A surface made largely of loops, rich in proline, glycine and hydrophobic side chains, poses an awkward chemical problem. It offers few charges to pair with, and many of its polar groups belong to the backbone. Such was the site on this target, a SnoaL-like domain-containing protein from Actinomycetota.

Target sequence: MTQDHLAATGEELARRYVDTFNARDMDAWVALFAEDGVIYDPFFPEPSKGRGAIENVQKSVLRAFPDMQWRQLRPAIAVGDRVAVELGVSGVNAGPLEMPGGELPATAQAISFESGTFWRLAPDGLIIEERSYFDATGVAARLGMVP

Starting binder, a helical minibinder of 94 residues: GFREGLRRIVRALRELLDDPEKFRRQGLYVAIFAFAILNALKKDPGLPEEERRVVERAIDLMTELYDAIRFSDDEEEIREAARRLVEFLEEALG

Co-folded model of the target and the binder:
């Protein structure tokens, strides 16, 4: 696969990733991941392994933040089988939040942060690994969850 | 309410104390969960003064646990901080 093809695939993937999430088309969003895909997110202690776990975590996030919106901040960066995107994330904690230890009630607090999100792609263009980096402590503080 | 919140914290921390591998993986996140509950109770204007004192003391103990999780290399020190908090909460619950 040429670099130009991977760059076009990477930018199209970034667009679909954001658009399907914002449209709440969870079937289409989950389908962007390989069956054995994995997500690493600093707000959760365990990675989400497989489409089932990935879907369940995203549904939990949307339950906690029903109005959450993602925005691609800059063009995607693609090199080989790797794609990086910069995302803006915003929403209001209007629903319960599932945590290790149990469910926390909504805080009505708004969050807004930027994430660096990194994908490794299978040859067919599906996401086999996603790693996100953002100020998780700042998000937790906004929600009243740290000292 | 107050009692339910404290019982949830005790349950979560007791589970970690019973499972050292789980404590290593999830301790920080359970501590965050516990602090969120205590902070919400602290902000309740209807909280009786006696219960407010319990919550404030629990927050002090929770802060010690949180700091130990973040900065200590001594797993026994971390577990002892968790035990102090749990035992305090259990005593307050009667």
């Amino acid at each position: 696969m040429t670099q130009d093809h991977l760059a076009a695939t990477g930018e199209e993937l970034a667009r679909r990733y954001v658009d399907t999430f914002n449209a709440r088309d969870m079937d289409a969003w989950v389908a962007l991941f390989a069956e054995d895909g994995v997500i690493y997110d600093p707000f959760f202690p365990e990675p989400s392994k497989g489409r089932g776990a990935i879907e369940n975590v995203q549904k939990s996030v949307l339950r906690a933040f029903p109005d959450m919106q993602w925005r691609q901040l800059r063009p995607a960066i693609a090199v080989g089988d790797r794609v990086a995107v910069e995302l803006g994330v915003s929403g209001v904690n209007a629903g319960p939040l599932e945590m290790p230890g149990g469910e926390l009630p909504a805080t009505a607090q708004a969050i807004s942060f930027e994430s660096g999100t990194f994908w490794r792609l299978a040859p067919d263009g599906l996401i086999i690994e996603e790693r996100s980096y953002f100020d998780a402590t700042g998000v937790a503080a906004r929600l009243g969850m740290v000292p | 309410g107050f009692r339910e919140g404290l019982r949830r914290i005790v349950r979560a921390l007791r589970e970690l104390l019973d499972d050292p591998e789980k404590f290593r993986r999830q301790g920080l996140y359970v501590a965050i969960f516990a602090f969120a509950i205590l902070n919400a109770l602290k902000k309740d204007p209807g909280l009786p003064e006696e219960e407010r004192r319990v919550v404030e003391r629990a927050i002090d103990l929770m802060t010690e646990l949180y700091d130990a999780i973040r900065f200590s290399d001594d797993e026994e020190e971390i577990r002892e901080a968790a035990r102090r908090l749990v035992e305090f909460l259990e005593e307050a619950l009667g």

Every structure and outcome here was computed, and none was confirmed by experiment. Each variant was built on, and compared with, the best design up to that point, called the baseline. All replacements were in the binder.

## Variant 1

The model suggested that R8K+I32T+F33M left affinity far lower than before. In the baseline, R8 in helix 1 hydrogen-bonded to the backbone of target E103. In helix 2, I32 lay against target M145, and F33 covered target M99, G101, G102 and L104. The variant could not be placed reliably, and the loss could not be assigned to one replacement.

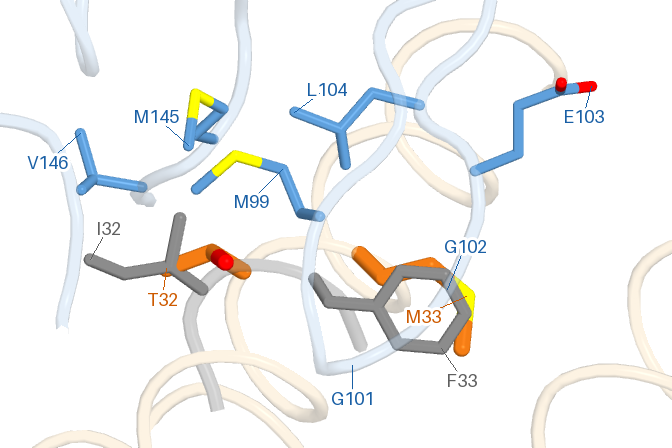
F33M and I32T near target M99, G101, G102, L104 and M145, with old side chains gray, new ones orange and target residues blue. Throughout, dashed lines are the polar contacts of just the one model drawn; the text follows the consensus of the predictions, so the two can differ.

## Variant 2

For F33L+F35A+I37L, the binding prediction was much weaker, again without a dependable pose. Binder F35 had rested on target M145, V146 and P147, while F33 and I37 both met target L104. Removing two aromatic rings from helix 2 plausibly cost hydrophobic coverage on both patches.

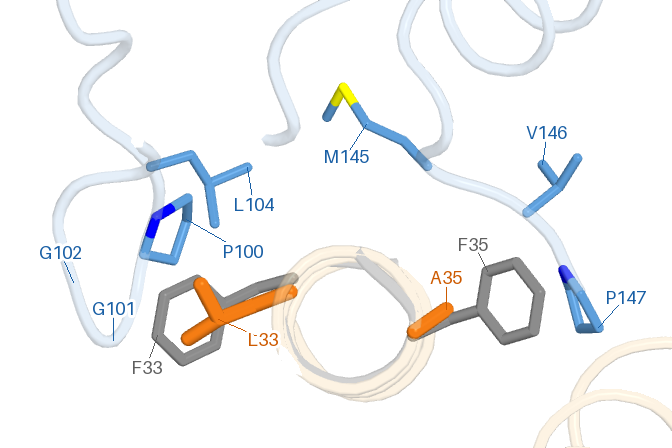
F33L and F35A near target G101, G102, L104 and M145 to P147.

## Variant 3

Per the model, N39D probably lowered affinity. N39, in helix 2, had only grazed target G144, and the variant had no trustworthy pose. Aspartate adds a negative charge and lacks asparagine's hydrogen-bond donor, which may have been a poor match for nearby backbone carbonyls.

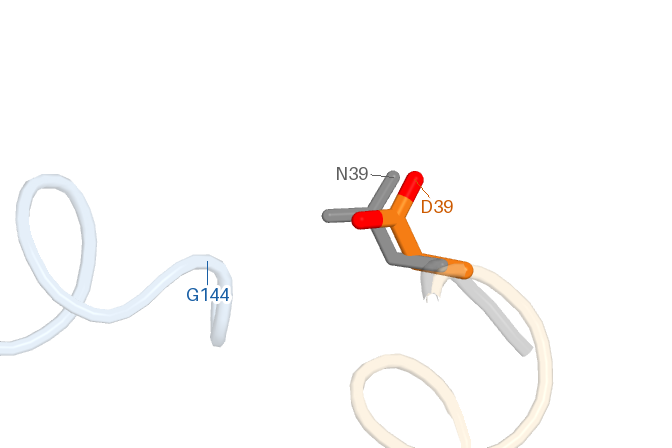
N39D beside target G144.

## Variant 4

For predicted binding, G27T was inconsequential. Neither glycine nor threonine at this helix 2 position made lasting contact with the target, so the added bulk apparently had nothing to engage. The baseline stayed.

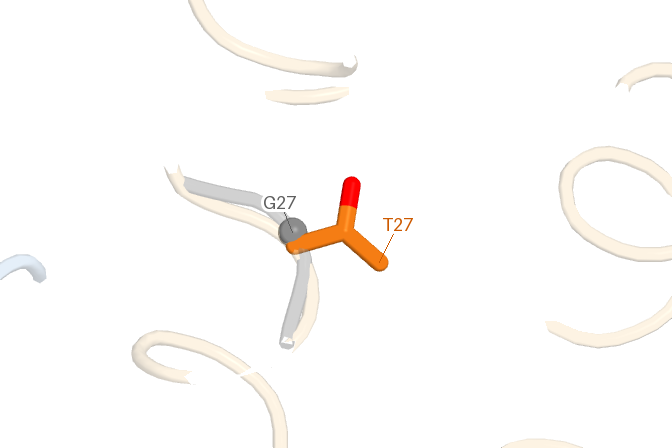
G27T, with no target residue close enough to be drawn.

## Variant 5

Against the baseline, A40P+M62L raised predicted affinity, and both replacements were carried forward. Position 40 in helix 2 and position 62 in helix 3 made no consistent target contact before or after, so the contacts did not explain the gain. An adjustment of the binder's own fold was one possibility.

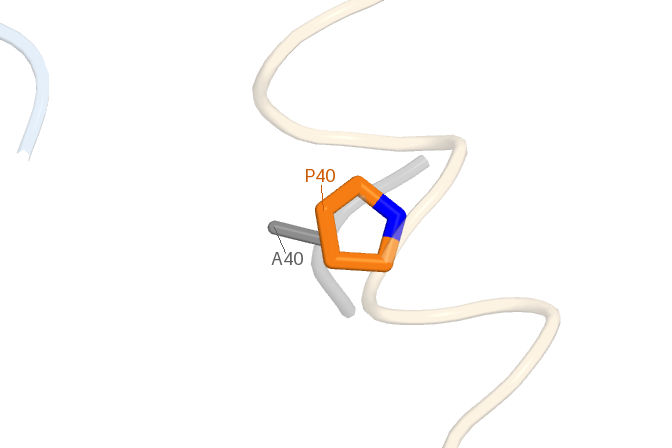
A40P, with no target residue close enough to be drawn.

## Variant 6

Grafting I32T onto the baseline greatly improved its modelled grip, and the replacement was kept. Threonine lay against target M145 just as isoleucine had. The smaller side chain may have fitted more easily, but the unchanged contact left the cause open. The same replacement had been part of variant 1, which showed how little a combined result can say about one component.

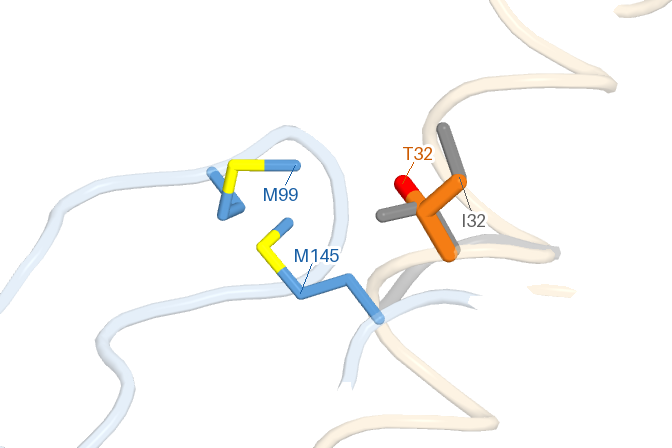
I32T near target M99 and M145.

## Variant 7

The model suggested that R25K+F33L left affinity far below the baseline, with no reliable pose. R25, in helix 2, had formed a salt bridge with target E46. Lysine keeps the charge but lacks arginine's broad guanidinium group, and leucine lacks the flat ring that had covered target G101 and G102. Either difference could have mattered.

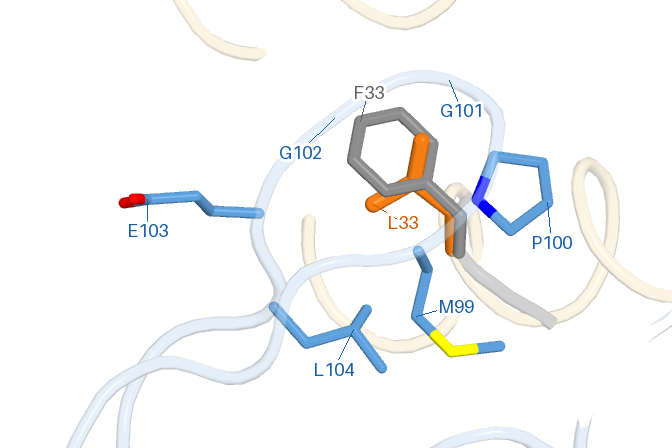
F33L near target M99 to L104.

## Variant 8

For T32M+D67N+E87R, the binding prediction improved, and all three entered the baseline. Where T32 had met only target M145, M32 also reached target F43 and M99, plausibly because its flexible chain could bridge these hydrophobic groups. Binder Y66 regained its original packing on target V146. Positions 67 in helix 3 and 87 in helix 4 stayed clear of the target, but their charge changes could also have contributed.

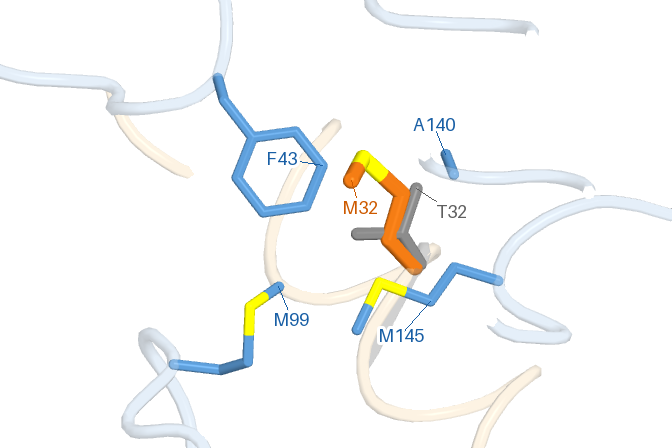
T32M among target F43, M99, A140 and M145.

## Variant 9

Per the model, Q26V probably did not alter affinity, and Q26 was retained. Both residues leaned from helix 2 onto target P45 and P100, suggesting that this contact needed some hydrocarbon surface more than it needed an amide.

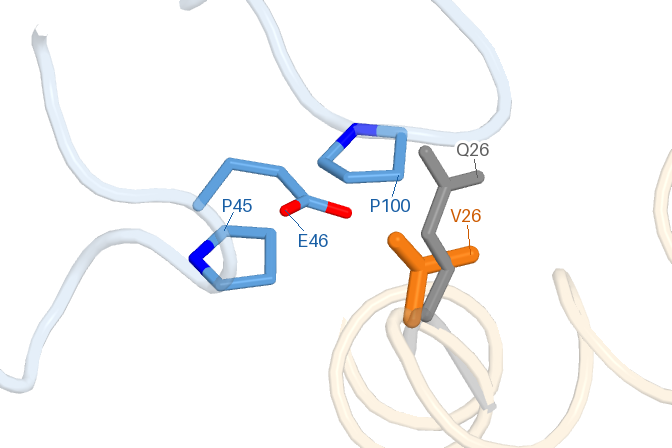
Q26V near target P45, E46 and P100.

## Variant 10

For predicted binding, R25S+Y29F+N39I was very harmful. S25 hydrogen-bonded to target E46 but could not replace the salt bridge. F29 kept tyrosine's packing on target F43, F44, P45 and P100, yet lost the hydrogen bond to the P42 backbone. N39 had by now been hydrogen-bonding to the backbone of target G144 and V146, whereas I39 merely brushed that loop. Binder T63 also left target P147. The combined loss of polar anchors was a likely cause.

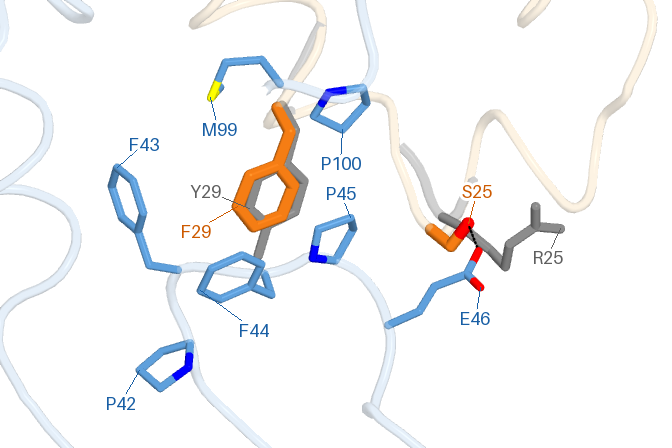
Y29F and R25S near target P42 to E46 and P100.

## Variant 11

Against the baseline, M32I+Y66W+R87E sharply lowered predicted affinity. I32 kept target M99 and M145 and added A140 and V146, but lost F43. In helix 3, W66 kept tyrosine's contacts with target V146 and P147 and added T137, while E87 stayed away from the target. Binder A36 gained target M145, and T63 lost P147. The new contacts evidently did not compensate, though no single replacement could be blamed.

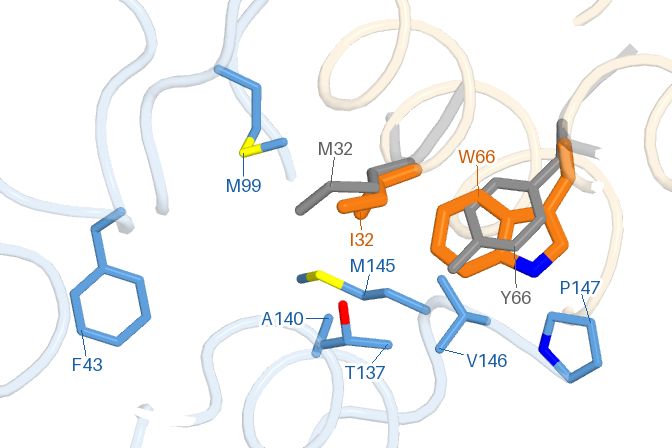
M32I and Y66W near target F43, M99, T137, A140 and M145 to P147.

## Variant 12

Grafting F33H+I37M onto the baseline loosened its modelled grip. H33 preserved phenylalanine's contacts and added hydrogen bonds to the backbone of target G101 and G102. M37 settled against target L104, which I37 had by then only skimmed, and binder Y29 gained target M99. The contacts did not explain the decline, although burying a more polar ring may have cost more than its hydrogen bonds returned.

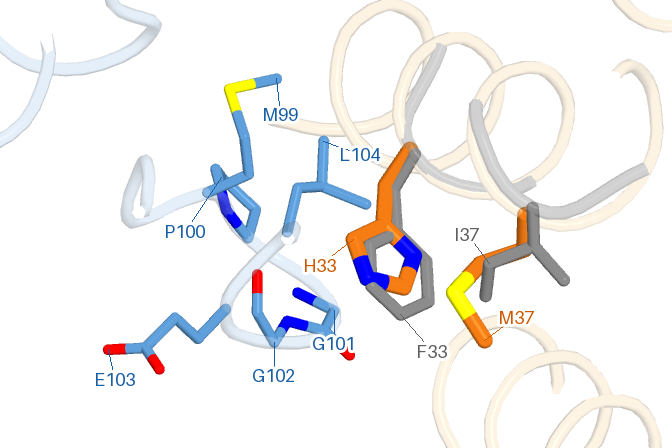
F33H and I37M near target M99 to L104.

## Variant 13

The model suggested that I37V+Y66M left affinity lower than before. V37, like I37, scarcely reached target L104, while M66 kept target V146 but lost P147. Binder M32, F35 and A36 gained target V146, G144 and M145, respectively. However, M32 lost target F43, and N39 lost both backbone hydrogen bonds. Tyrosine's ring may have helped hold the target's tail in register.

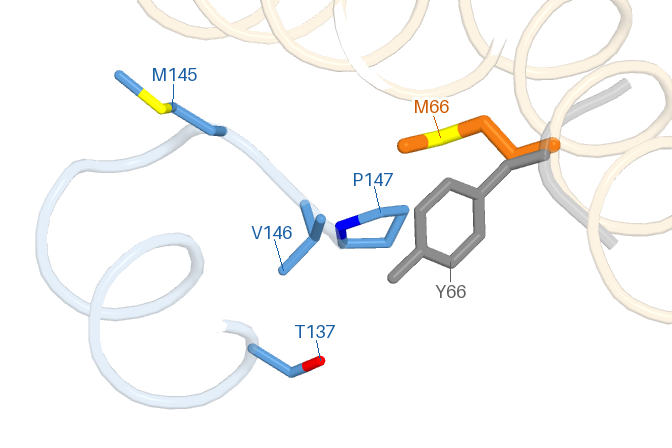
Y66M near target T137, M145, V146 and P147.

## Variant 14

For R8T+R25K+N39F, the binding prediction was much weaker. The pose shifted, and none of the new residues held a stable target contact. The links to target E103, E46, G144 and V146 disappeared, as did the packing of binder M32 on target F43 and binder T63 on target P147. Together, the original polar side chains may have fixed the binder's orientation.

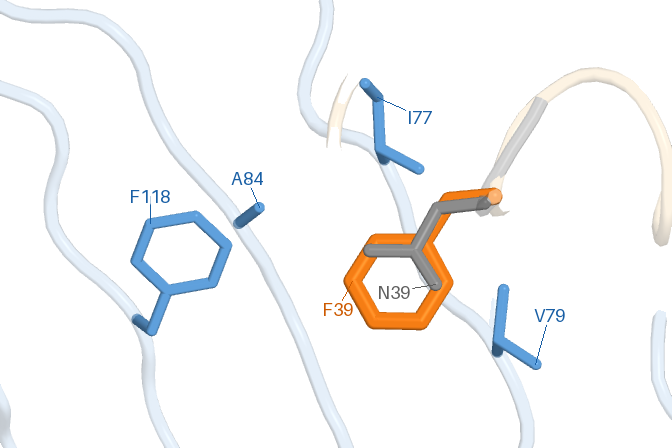
N39F, with the old binder laid onto the new pose and target I77, V79, A84 and F118 drawn.

## Variant 15

Per the model, M32F probably did not alter affinity, and M32 was retained. Phenylalanine kept target M99 and M145 while exchanging F43 for A140 and V146, apparently an even trade. I32 had touched the same residues in variant 11, so that contact pattern alone was unlikely to explain the earlier loss.

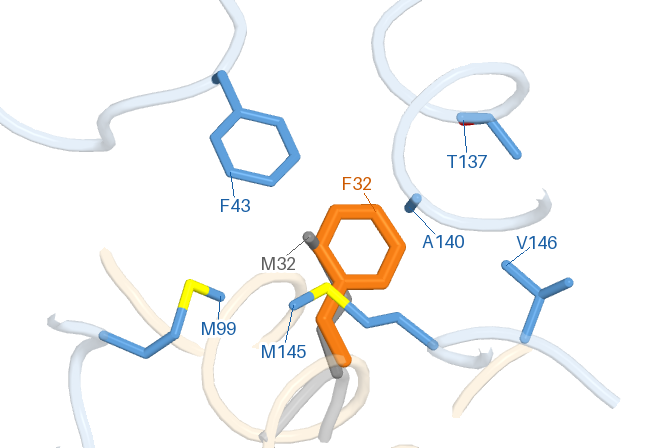
M32F among target F43, M99, A140, M145 and V146.

## What the predictions favored

The best design was variant 8, which differed from the start by I32M+A40P+M62L+D67N+E87R. It had a confidently modelled interface and far better predicted binding.

Final sequence: GFREGLRRIVRALRELLDDPEKFRRQGLYVAMFAFAILNPLKKDPGLPEEERRVVERAIDLLTELYNAIRFSDDEEEIREAARRLVRFLEEALG

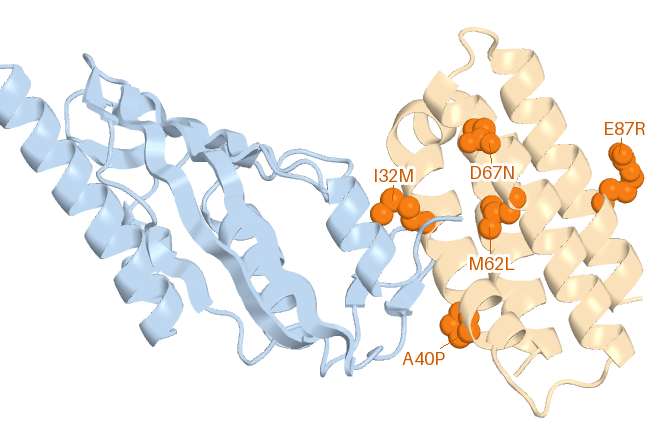
The final complex, with the target pale blue, the binder pale orange and side chains that differ from the start as orange spheres.

The predictions favored a helix 2 that presented aromatic rings to the target's loops: binder Y29 on target P42 to P45 and P100, F33 across target M99, G101, G102 and L104, and F35, with Y66 from helix 3, on the target's tail around V146 and P147. Between these patches, binder position 32 did well with methionine or phenylalanine, and threonine outperformed isoleucine, so size alone was no guide. Binder positions 26 and 27 tolerated the replacements tried.

The favored polar anchors were binder R25 for target E46, and hydrogen-bond donors for the target backbone: R8 for E103, the Y29 hydroxyl for P42, and N39 for G144 and V146. The clearest thing to avoid was aspartate at binder position 39. Every variant that replaced binder R8, R25, Y29, F33, F35, I37 or Y66 also fared worse, though always alongside other replacements. The predictions thus favored keeping the aromatic core and its polar anchors together over trading them for additional contacts.